Side-chain swaps in a minibinder against a Marinicella litoralis DUF2059 protein

The starting design is an 87-residue minibinder that lays its second and third helices against a largely helical surface of the DUF2059 domain-containing protein from Marinicella litoralis. All structures and outcomes here are computed from models of the interface rather than measured.

Target: MRMNWFVLLLVFMLGDVADAENIEQKRVLAEKLVALMDTESMMDGIYNQVNQLTDSFSNDAGFSEAQLAIKEKYMQKISDLMKTEMGWQKFKEPTIAIYTKHFTQSELQGMVDFYQSDVGQSMVKKLPDAMAESFQQIQPIMMDVMPKIQKLSREMADEMFDNKN

Starting binder: SELISELLDELETLVDKVEKEIKKSNSKKAKQKKKVVKRIKKVVSAMKVINDSDDSSMFSQKTMTALIIQLRLILHIILVDVKDDND

Folding the sequences together gives this model.
Amino acid sequence: MRMNWFVLLLVFMLGDVADAENIEQKRVLAEKLVALMDTESMMDGIYNQVNQLTDSFSNDAGFSEAQLAIKEKYMQKISDLMKTEMGWQKFKEPTIAIYTKHFTQSELQGMVDFYQSDVGQSMVKKLPDAMAESFQQIQPIMMDVMPKIQKLSREMADEMFDNKN
Amino acid sequence: SELISELLDELETLVDKVEKEIKKSNSKKAKQKKKVVKRIKKVVSAMKVINDSDDSSMFSQKTMTALIIQLRLILHIILVDVKDDND
């Protein structure tokens, strides 16, 4: 059985065409996946949760009603600016390219199927709140740990100076 | 993230600037604001530790960015109030 060089080149070229079609099919799935993730709605949720987390700083600093209104106005202006300049439209193509590069078509299909499911949609809606609550639980640990790290860093610097001298 | 690290360094500089202005006053309002700024400083230090732990998730970076923005707005309002009190 003899396979001539033309058949090998045609198989290689057909492989290249199949790879190109696979990439385009993966791009279609990745585009659908990212649309289902609704990243712009997630950004709104993050801003609302962070605003709630930081309200105590404003209140404890004695901000007036007028100052709170101004702060809210500029938070809204910054949110709108980020939607315009950093919104889904600017991240869409890079995100699609990243997903197409890193995942197989089968994996992308599985992700699309998950995000279309009731559980997937529930996760997209609820995850911003869960992340914000997790951050609240970390905050008191951070407040306790940082002075201890600073003390250890000072002790290390003193030990290095003593050994140098 | 290197971007977050730069944002946190800038925020830390703003904290130091606000602390410097607060020290110029002995008023009751300045003492109230001093306590808040110390709490914000601890939060900034904690965010630097978290960012150094190589948490590269998109949600973590977006949450830190939103928090940095909020803390900057709060610190700027405190800075204006303290400067007005010092004048």
């Amino acid at each position: 059985m003899r396979m001539n060089w033309f058949v090998l080149l045609l198989v290689f070229m057909l492989g290249d065409v199949a790879d190109a079609e696979n990439i385009e099919q993966k791009r279609v799935l990745a585009e659908k996946l990212v649309a289902l993730m609704d990243t712009e709605s997630m950004m709104d949720g993050i801003y609302n949760q962070v605003n709630q987390l930081t309200d105590s700083f404003s209140n404890d600093a004695g901000f007036s009603e007028a100052q709170l209104a101004i702060k809210e106005k500029y938070m809204q202006k910054i949110s709108d600016l980020m939607k315009t300049e950093m919104g889904w439209q600017k991240f869409k193509e890079p995100t699609i390219a990243i997903y197409t590069k890193h995942f197989t078509q089968s994996e992308l299909q599985g992700m699309v199927d998950f995000y279309q499911s009731d559980v997937g949609q529930s996760m997209v809606k609820k995850l911003p709140d869960a992340m914000a609550e997790s951050f609240q639980q970390i905050q008191p640990i951070m407040m306790d740990v940082m002075p201890k790290i600073q003390k250890l860093s000072r002790e290390m610097a003193d030990e290095m100076f003593d050994n140098k001298n | 993230s290197e971007l977050i690290s730069e944002l946190l360094d800038e925020l830390e500089t703003l904290v130091d600037k606000v602390e410097k202005e607060i020290k110029k006053s002995n008023s009751k309002k300045a003492k109230q604001k001093k306590k808040v700024v110390k709490r914000i400083k601890k939060v900034v230090s904690a965010m630097k530790v978290i960012n150094d732990s190589d948490d590269s998730s998109m949600f973590s970076q977006k949450t830190m960015t939103a928090l940095i923005i909020q803390l900057r707005l709060i610190l700027h309002i405190i800075l204006v109030d303290v400067k007005d009190d010092n004048d």

Binder helix 2 sits against target Phe57, Asp60 and a methionine patch around Met143. Helix 3 runs from target Met43 to Phe63, with binder Gln70 forming hydrogen bonds midway. Every swap is in the binder, and each trial is built on and compared with the best design so far.

1. What follows from p.Arg39Lys, p.Val43Tyr, p.Lys62Trp and p.Leu73Val? Prediction: The design comes out far ahead, and all four swaps are kept. Where Lys62 met only target Met43, tryptophan also reaches Ile46, Tyr47, Met82 and Met86, and hydrogen-bonds to the Met86 backbone. Binder Tyr43 finds target Leu53 and Phe57, while the other swaps shed some contacts. Filling a methionine-rich pocket with a broad ring plausibly drives the gain, though no swap is isolated.

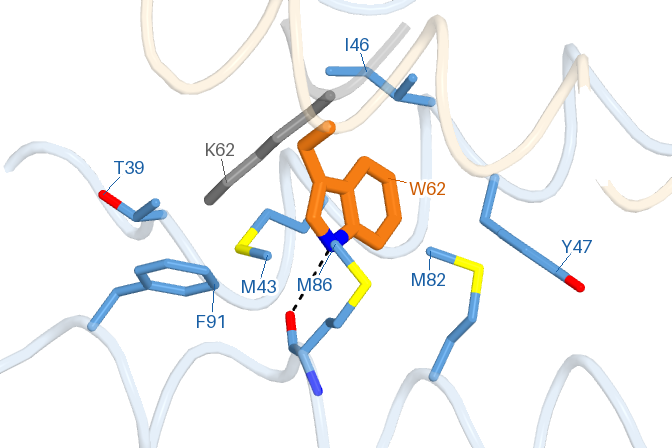
The p.Lys62Trp swap (old side chain gray, new orange), with target Met43, Tyr47, Met82 and Met86 among the residues in blue. In every panel, a dashed line is a polar contact in that particular model; only those that persist from model to model count as bonds in the text.

2. How do p.Met58Leu, p.Phe59Tyr and p.Ile74Glu fare? Prediction: They rank lower. Glu74 gains a hydrogen bond to target Ser58 and a salt bridge to Lys71, but these may not repay the cost of burying a charge beside Phe63. Binder Leu58 also gives up target Phe91, and the new tyrosine shifts toward target Pro128 and Ala132.

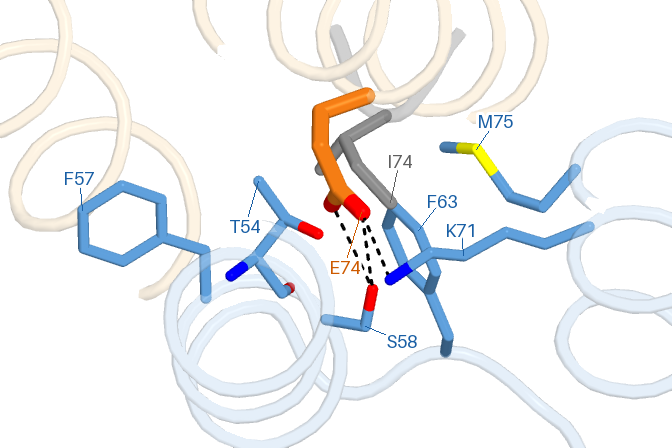
The p.Ile74Glu swap beside target Ser58, Phe63 and Lys71.

3. What do p.Trp62Tyr, p.Val73Ile and p.Asp81Glu do? Prediction: Computed binding is essentially unchanged, so the trial 1 design stays. Tyrosine covers most of the tryptophan's pocket, isoleucine still meets target Tyr74 and Met75, and glutamate retains the hydrogen bond to target Gln67. Each swap preserves its chemical class, which probably explains the tolerance.

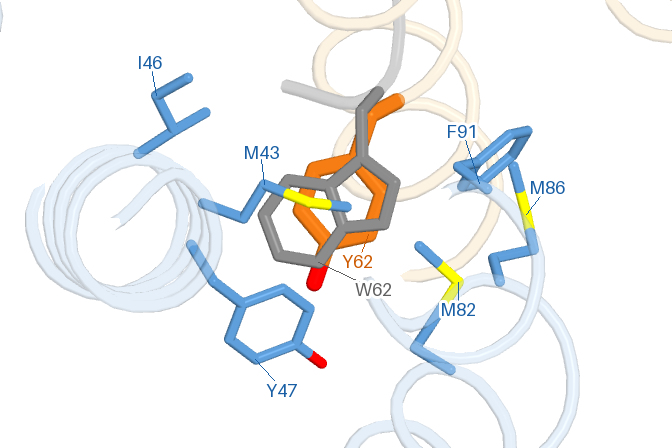
The p.Trp62Tyr swap among target Met43, Tyr47, Met82 and Met86.

4. Where do p.Ala46Val, p.Ile50Leu, p.Met58Ile and p.Val73Ala leave the design? Prediction: It falls far behind. Ala73 keeps target Met75 but loses Lys71 and Tyr74, and binder Ile58 trades target Phe91 for Met43. The new helix 2 side chains touch target Phe135, Gln139 and Met142, apparently too little to offset thinner packing along helix 3.

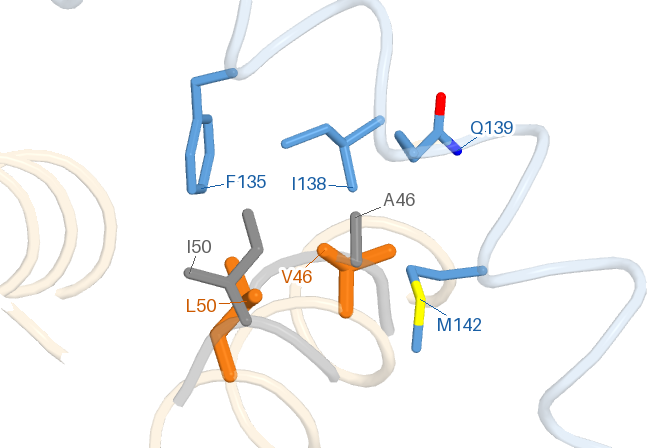
The p.Ala46Val and p.Ile50Leu swaps near target Phe135, Ile138, Gln139 and Met142.

5. What is the effect of p.Lys33Gln, p.Phe59Leu and p.Ile69Leu? Prediction: Modelled binding is improved, and this becomes the best design so far. Leu59 rests on target Ile46 instead of Thr39, Met42, Met43 and Met131. Binder position 33 still only grazes target Ala61, and position 69 still meets target Ile78, now joined by binder Gln70. These contacts do not clearly explain the gain.

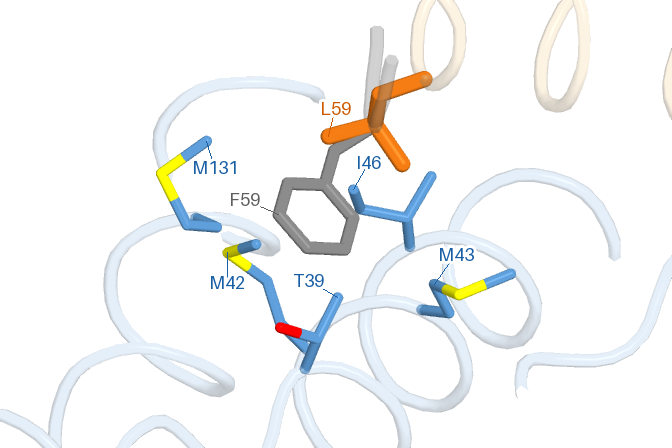
The p.Phe59Leu swap with target Thr39, Met42, Met43, Ile46 and Met131.

6. How do p.Ile40Val, p.Met58Val and p.Ile74Gln compare? Prediction: They are expected to weaken binding. The valines keep their respective target partners, Phe57 and Phe91. Binder Gln74 hydrogen-bonds to the backbone of target Thr54 but leaves Phe63 and Lys71, suggesting that nonpolar packing is worth more here than an added polar bond.

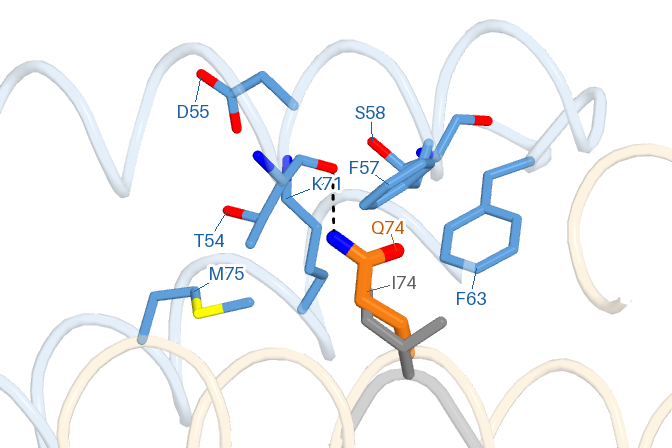
The p.Ile74Gln swap near target Thr54, Ser58, Phe63 and Lys71.

7. What happens with p.Val36Leu, p.Ala46Val, p.Thr63Phe and p.Leu67Tyr? Prediction: The variant ranks lower. Leu36 keeps the same partners, Val46 meets target Gln139 and Met142, and both new rings extend to target Phe135. However, binder Gln32 loses packing against target Asp60 and Ala61, and binder Lys39 loses its salt bridge to that aspartate. The extra bulk may unseat helix 2.

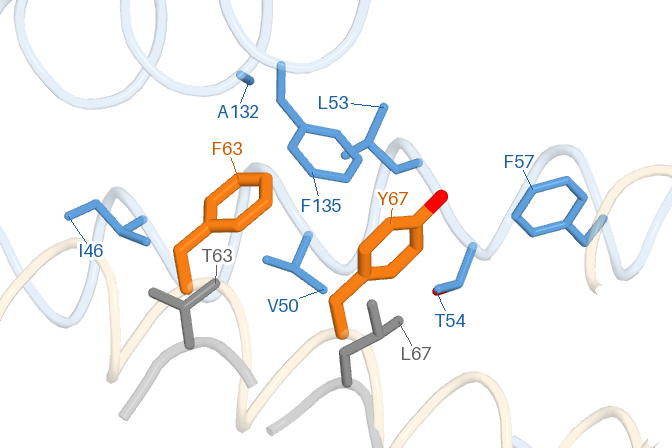
The p.Leu67Tyr and p.Thr63Phe swaps among target Val50, Leu53, Phe57 and Phe135.

8. What comes of p.Ser45His, p.Gln70Val and p.Leu71Val? Prediction: Computed binding is reduced. Val70 retains nonpolar contacts but cannot make glutamine's hydrogen bonds to target Tyr47, Asn51 and Thr54, a likely cost. The shorter binder Val71 also draws away from target Phe57, and the histidine finds no lasting partner.

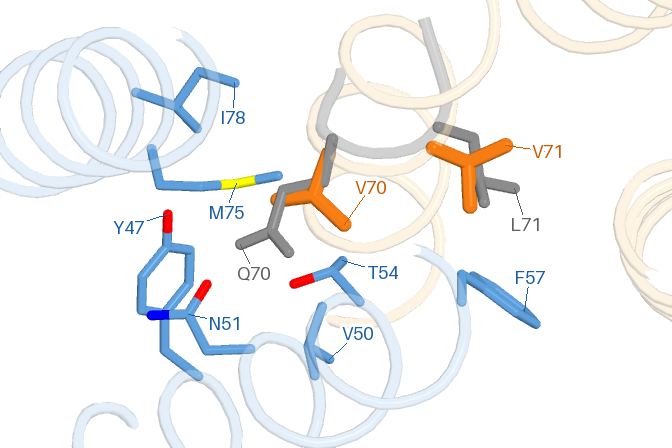
The p.Gln70Val and p.Leu71Val swaps with target Tyr47, Asn51, Thr54 and Phe57.

9. How does the complex respond to p.Ala66Gly, p.Leu71Glu and p.Ile74Ser? Prediction: It is strongly destabilized in the model. Serine hydrogen-bonds to target Lys71 but abandons Phe63 and Met75, glutamate puts a charge against target Phe57, and glycine scarcely reaches target Tyr47. Lost hydrophobic surface is the likely cause, and glycine may also loosen the helix.

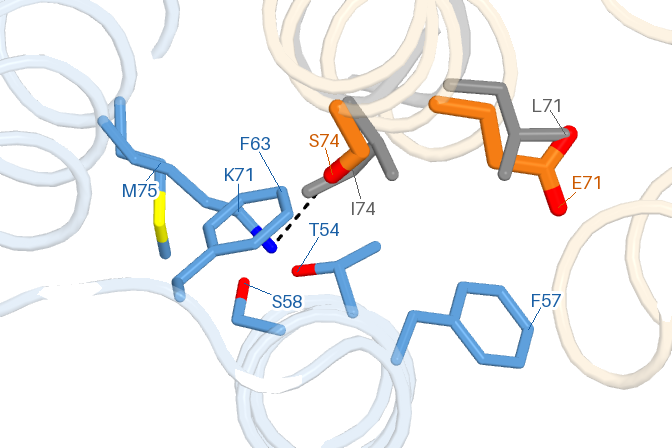
The p.Ile74Ser and p.Leu71Glu swaps beside target Phe57, Phe63, Lys71 and Met75.

10. What about p.Lys39Arg, p.Leu59Tyr, p.Leu69Gln and p.Gln70Asn? Prediction: This design ranks far lower. The shorter Asn70 still bonds to target Asn51 and Thr54 but loses Tyr47 and Ile78, while binder Gln69 sets a polar group against that isoleucine. Both could impair the central fit. The arginine preserves lysine's contacts, and the tyrosine adds target Met42 and Met131.

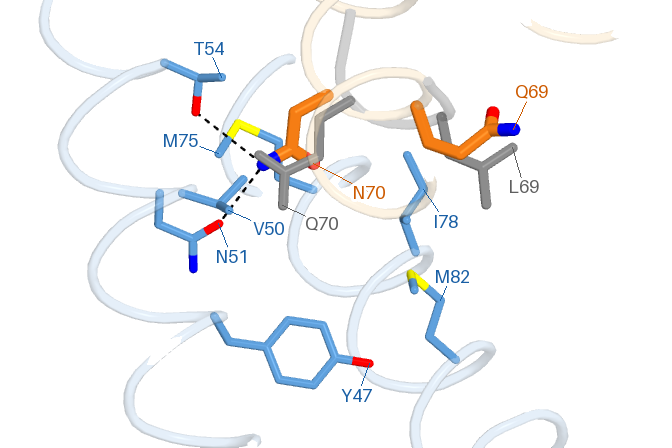
The p.Gln70Asn and p.Leu69Gln swaps near target Tyr47, Asn51, Thr54 and Ile78.

11. Where do p.Tyr43Val, p.Ser45Asp and p.Trp62Tyr rank? Prediction: They are about level with the best design so far, which stays. Tyr62 touches the same pocket residues without bonding to the target Met86 backbone, so the ring seems more important than that bond. Binder Val43 keeps only target Phe57, suggesting that the wider reach of tyrosine is dispensable there. The aspartate merely brushes target Met146.

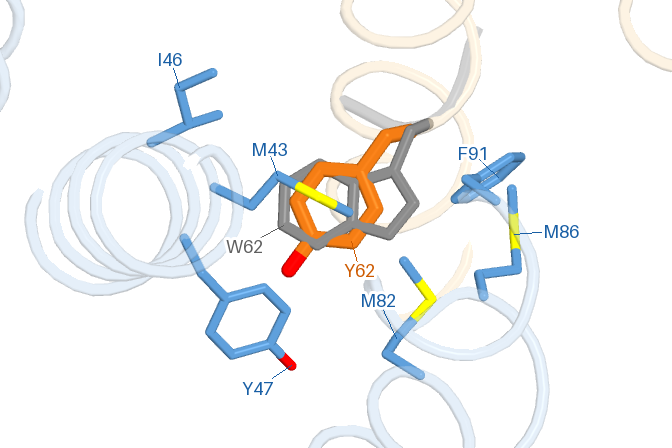
The p.Trp62Tyr swap with target Met43, Ile46, Tyr47, Met82 and Met86.

12. What results from p.Lys42Gln, p.Ala46Ile and p.Thr65Val? Prediction: Modelled binding holds roughly steady, and the swaps are not kept. Isoleucine spreads across target Met142, Met143 and Met146, valine adds target Met82, and glutamine stays on target Met143. Extra contact at these sites appears to bring little.

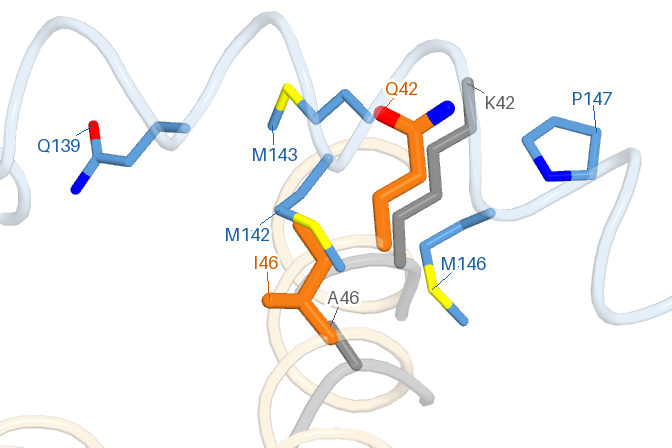
The p.Ala46Ile and p.Lys42Gln swaps beside target Met142, Met143 and Met146.

13. How do p.Lys42Leu, p.Ala46Tyr, p.Trp62Arg and p.Ile77Glu affect the design? Prediction: It comes out behind. Arg62 keeps the bond to the target Met86 backbone but loses Ile46 and Tyr47, and binder Glu77 no longer lies against target Lys71. Charges at these mostly nonpolar sites probably outweigh the added helix 2 contacts around target Met146 and Pro147.

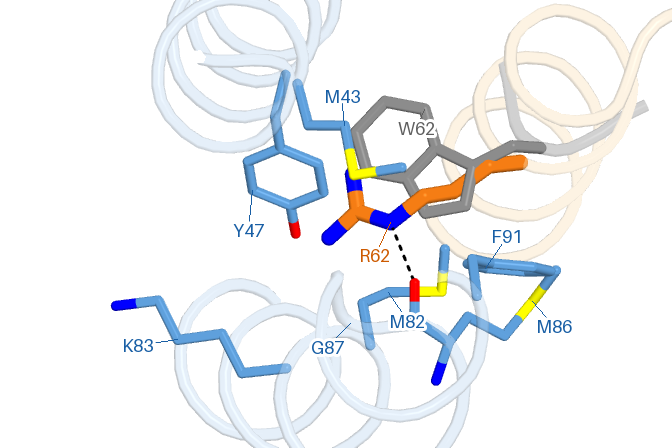
The p.Trp62Arg swap among target Met43, Tyr47, Met82 and Met86.

14. What follows from p.Lys42Leu, p.Leu67Ile and p.Ile77Val? Prediction: The ranking hardly moves, and the trial 5 design stays. Isoleucine loses target Leu53, valine loses target Ile70 and Lys71, and leucine adds target Met146. Binder positions 67 and 77 seem to tolerate a shorter reach when they remain aliphatic.

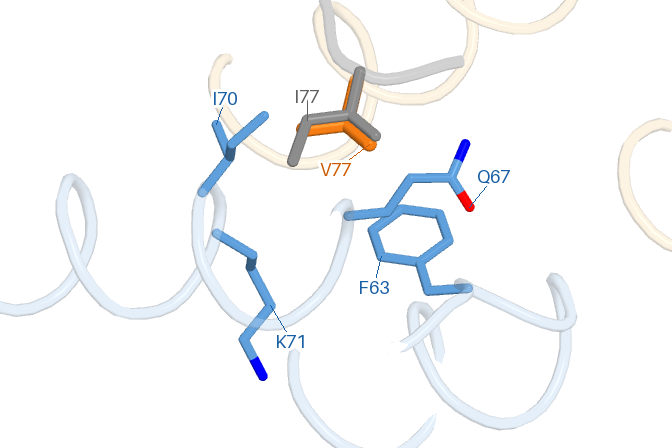
The p.Ile77Val swap near target Phe63, Gln67, Ile70 and Lys71.

15. What do p.Lys42Ala, p.Trp62Asn and p.Leu67Asp bring? Prediction: They are expected to weaken binding greatly. Asn62 forms hydrogen bonds but gives up target Met43, Ile46 and Met82. Binder Asp67 loses target Leu53 and places a charge beside Val50, while the alanine trades target Met143 for Met146. An underfilled pocket and a buried carboxylate could both contribute.

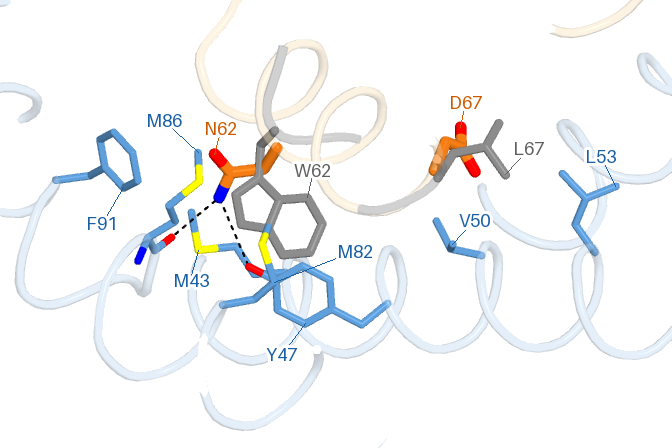
The p.Trp62Asn and p.Leu67Asp swaps with target Tyr47, Val50, Leu53 and Met86.

16. How do p.Leu71Ala, p.Val73Glu and p.Ile77Arg fare? Prediction: They come out far behind. The binder cannot be placed reliably, so its new contacts are unknown. The old side chains covered target Phe57, Phe63, Tyr74 and Met75, and replacing them with small or charged ones plausibly removes much of the hydrophobic support for helix 3.

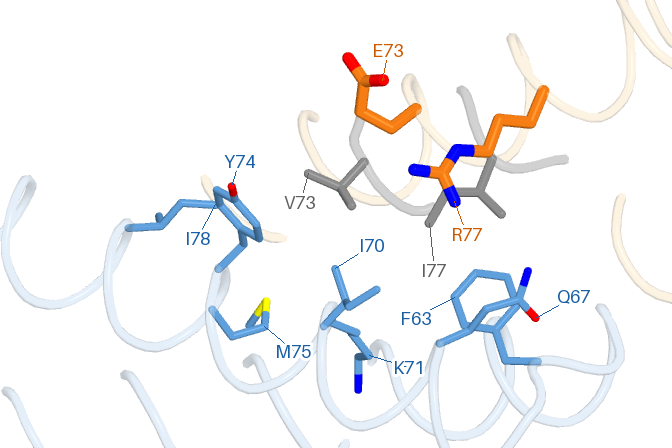
The p.Ile77Arg and p.Val73Glu swaps with target Phe63, Lys71, Tyr74 and Met75.

The best design overall comes from trial 5 and ranks far above the start in the prediction. It carries p.Lys33Gln, p.Arg39Lys, p.Val43Tyr, p.Phe59Leu, p.Lys62Trp, p.Ile69Leu and p.Leu73Val.

Final binder: SELISELLDELETLVDKVEKEIKKSNSKKAKQQKKVVKKIKKYVSAMKVINDSDDSSMLSQWTMTALILQLRVILHIILVDVKDDND

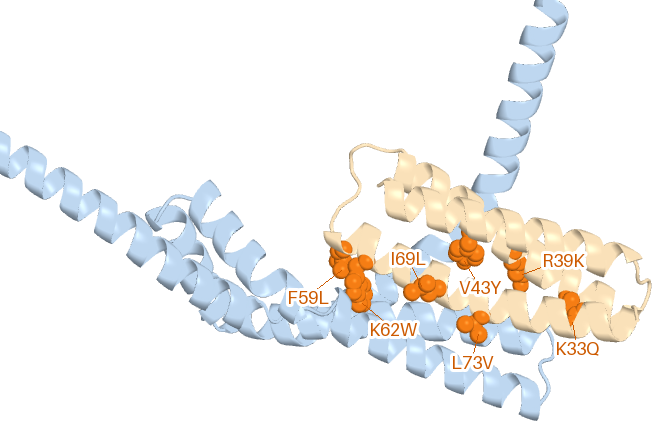
The whole final complex, with the target pale blue, the binder pale orange and side chains that differ from the start as orange spheres.

The predictions favor a mostly hydrophobic helix 3 with a polar center, although each preference is inferred from grouped swaps. Binder position 62 suits tryptophan or tyrosine in the pocket lined by target Met43, Tyr47, Met82 and Met86. Binder position 70 suits glutamine, which is long enough to bond with target Tyr47 as well as Asn51 and Thr54. Around these, the favored binder residues are Met58, leucine at 59, 69 and 71, Ile74, leucine or isoleucine at 67, and valine or isoleucine at 73 and 77.

On helix 2, binder Val36, Lys39 and Ile40 cover target Phe57, with the lysine also pairing with target Asp60, while binder positions 42, 43 and 46 allow some variety. The predictions disfavor polar or charged replacements along the nonpolar face of helix 3, even when they add hydrogen bonds, as well as trimming that face to alanine or glycine and placing rings at both 63 and 67.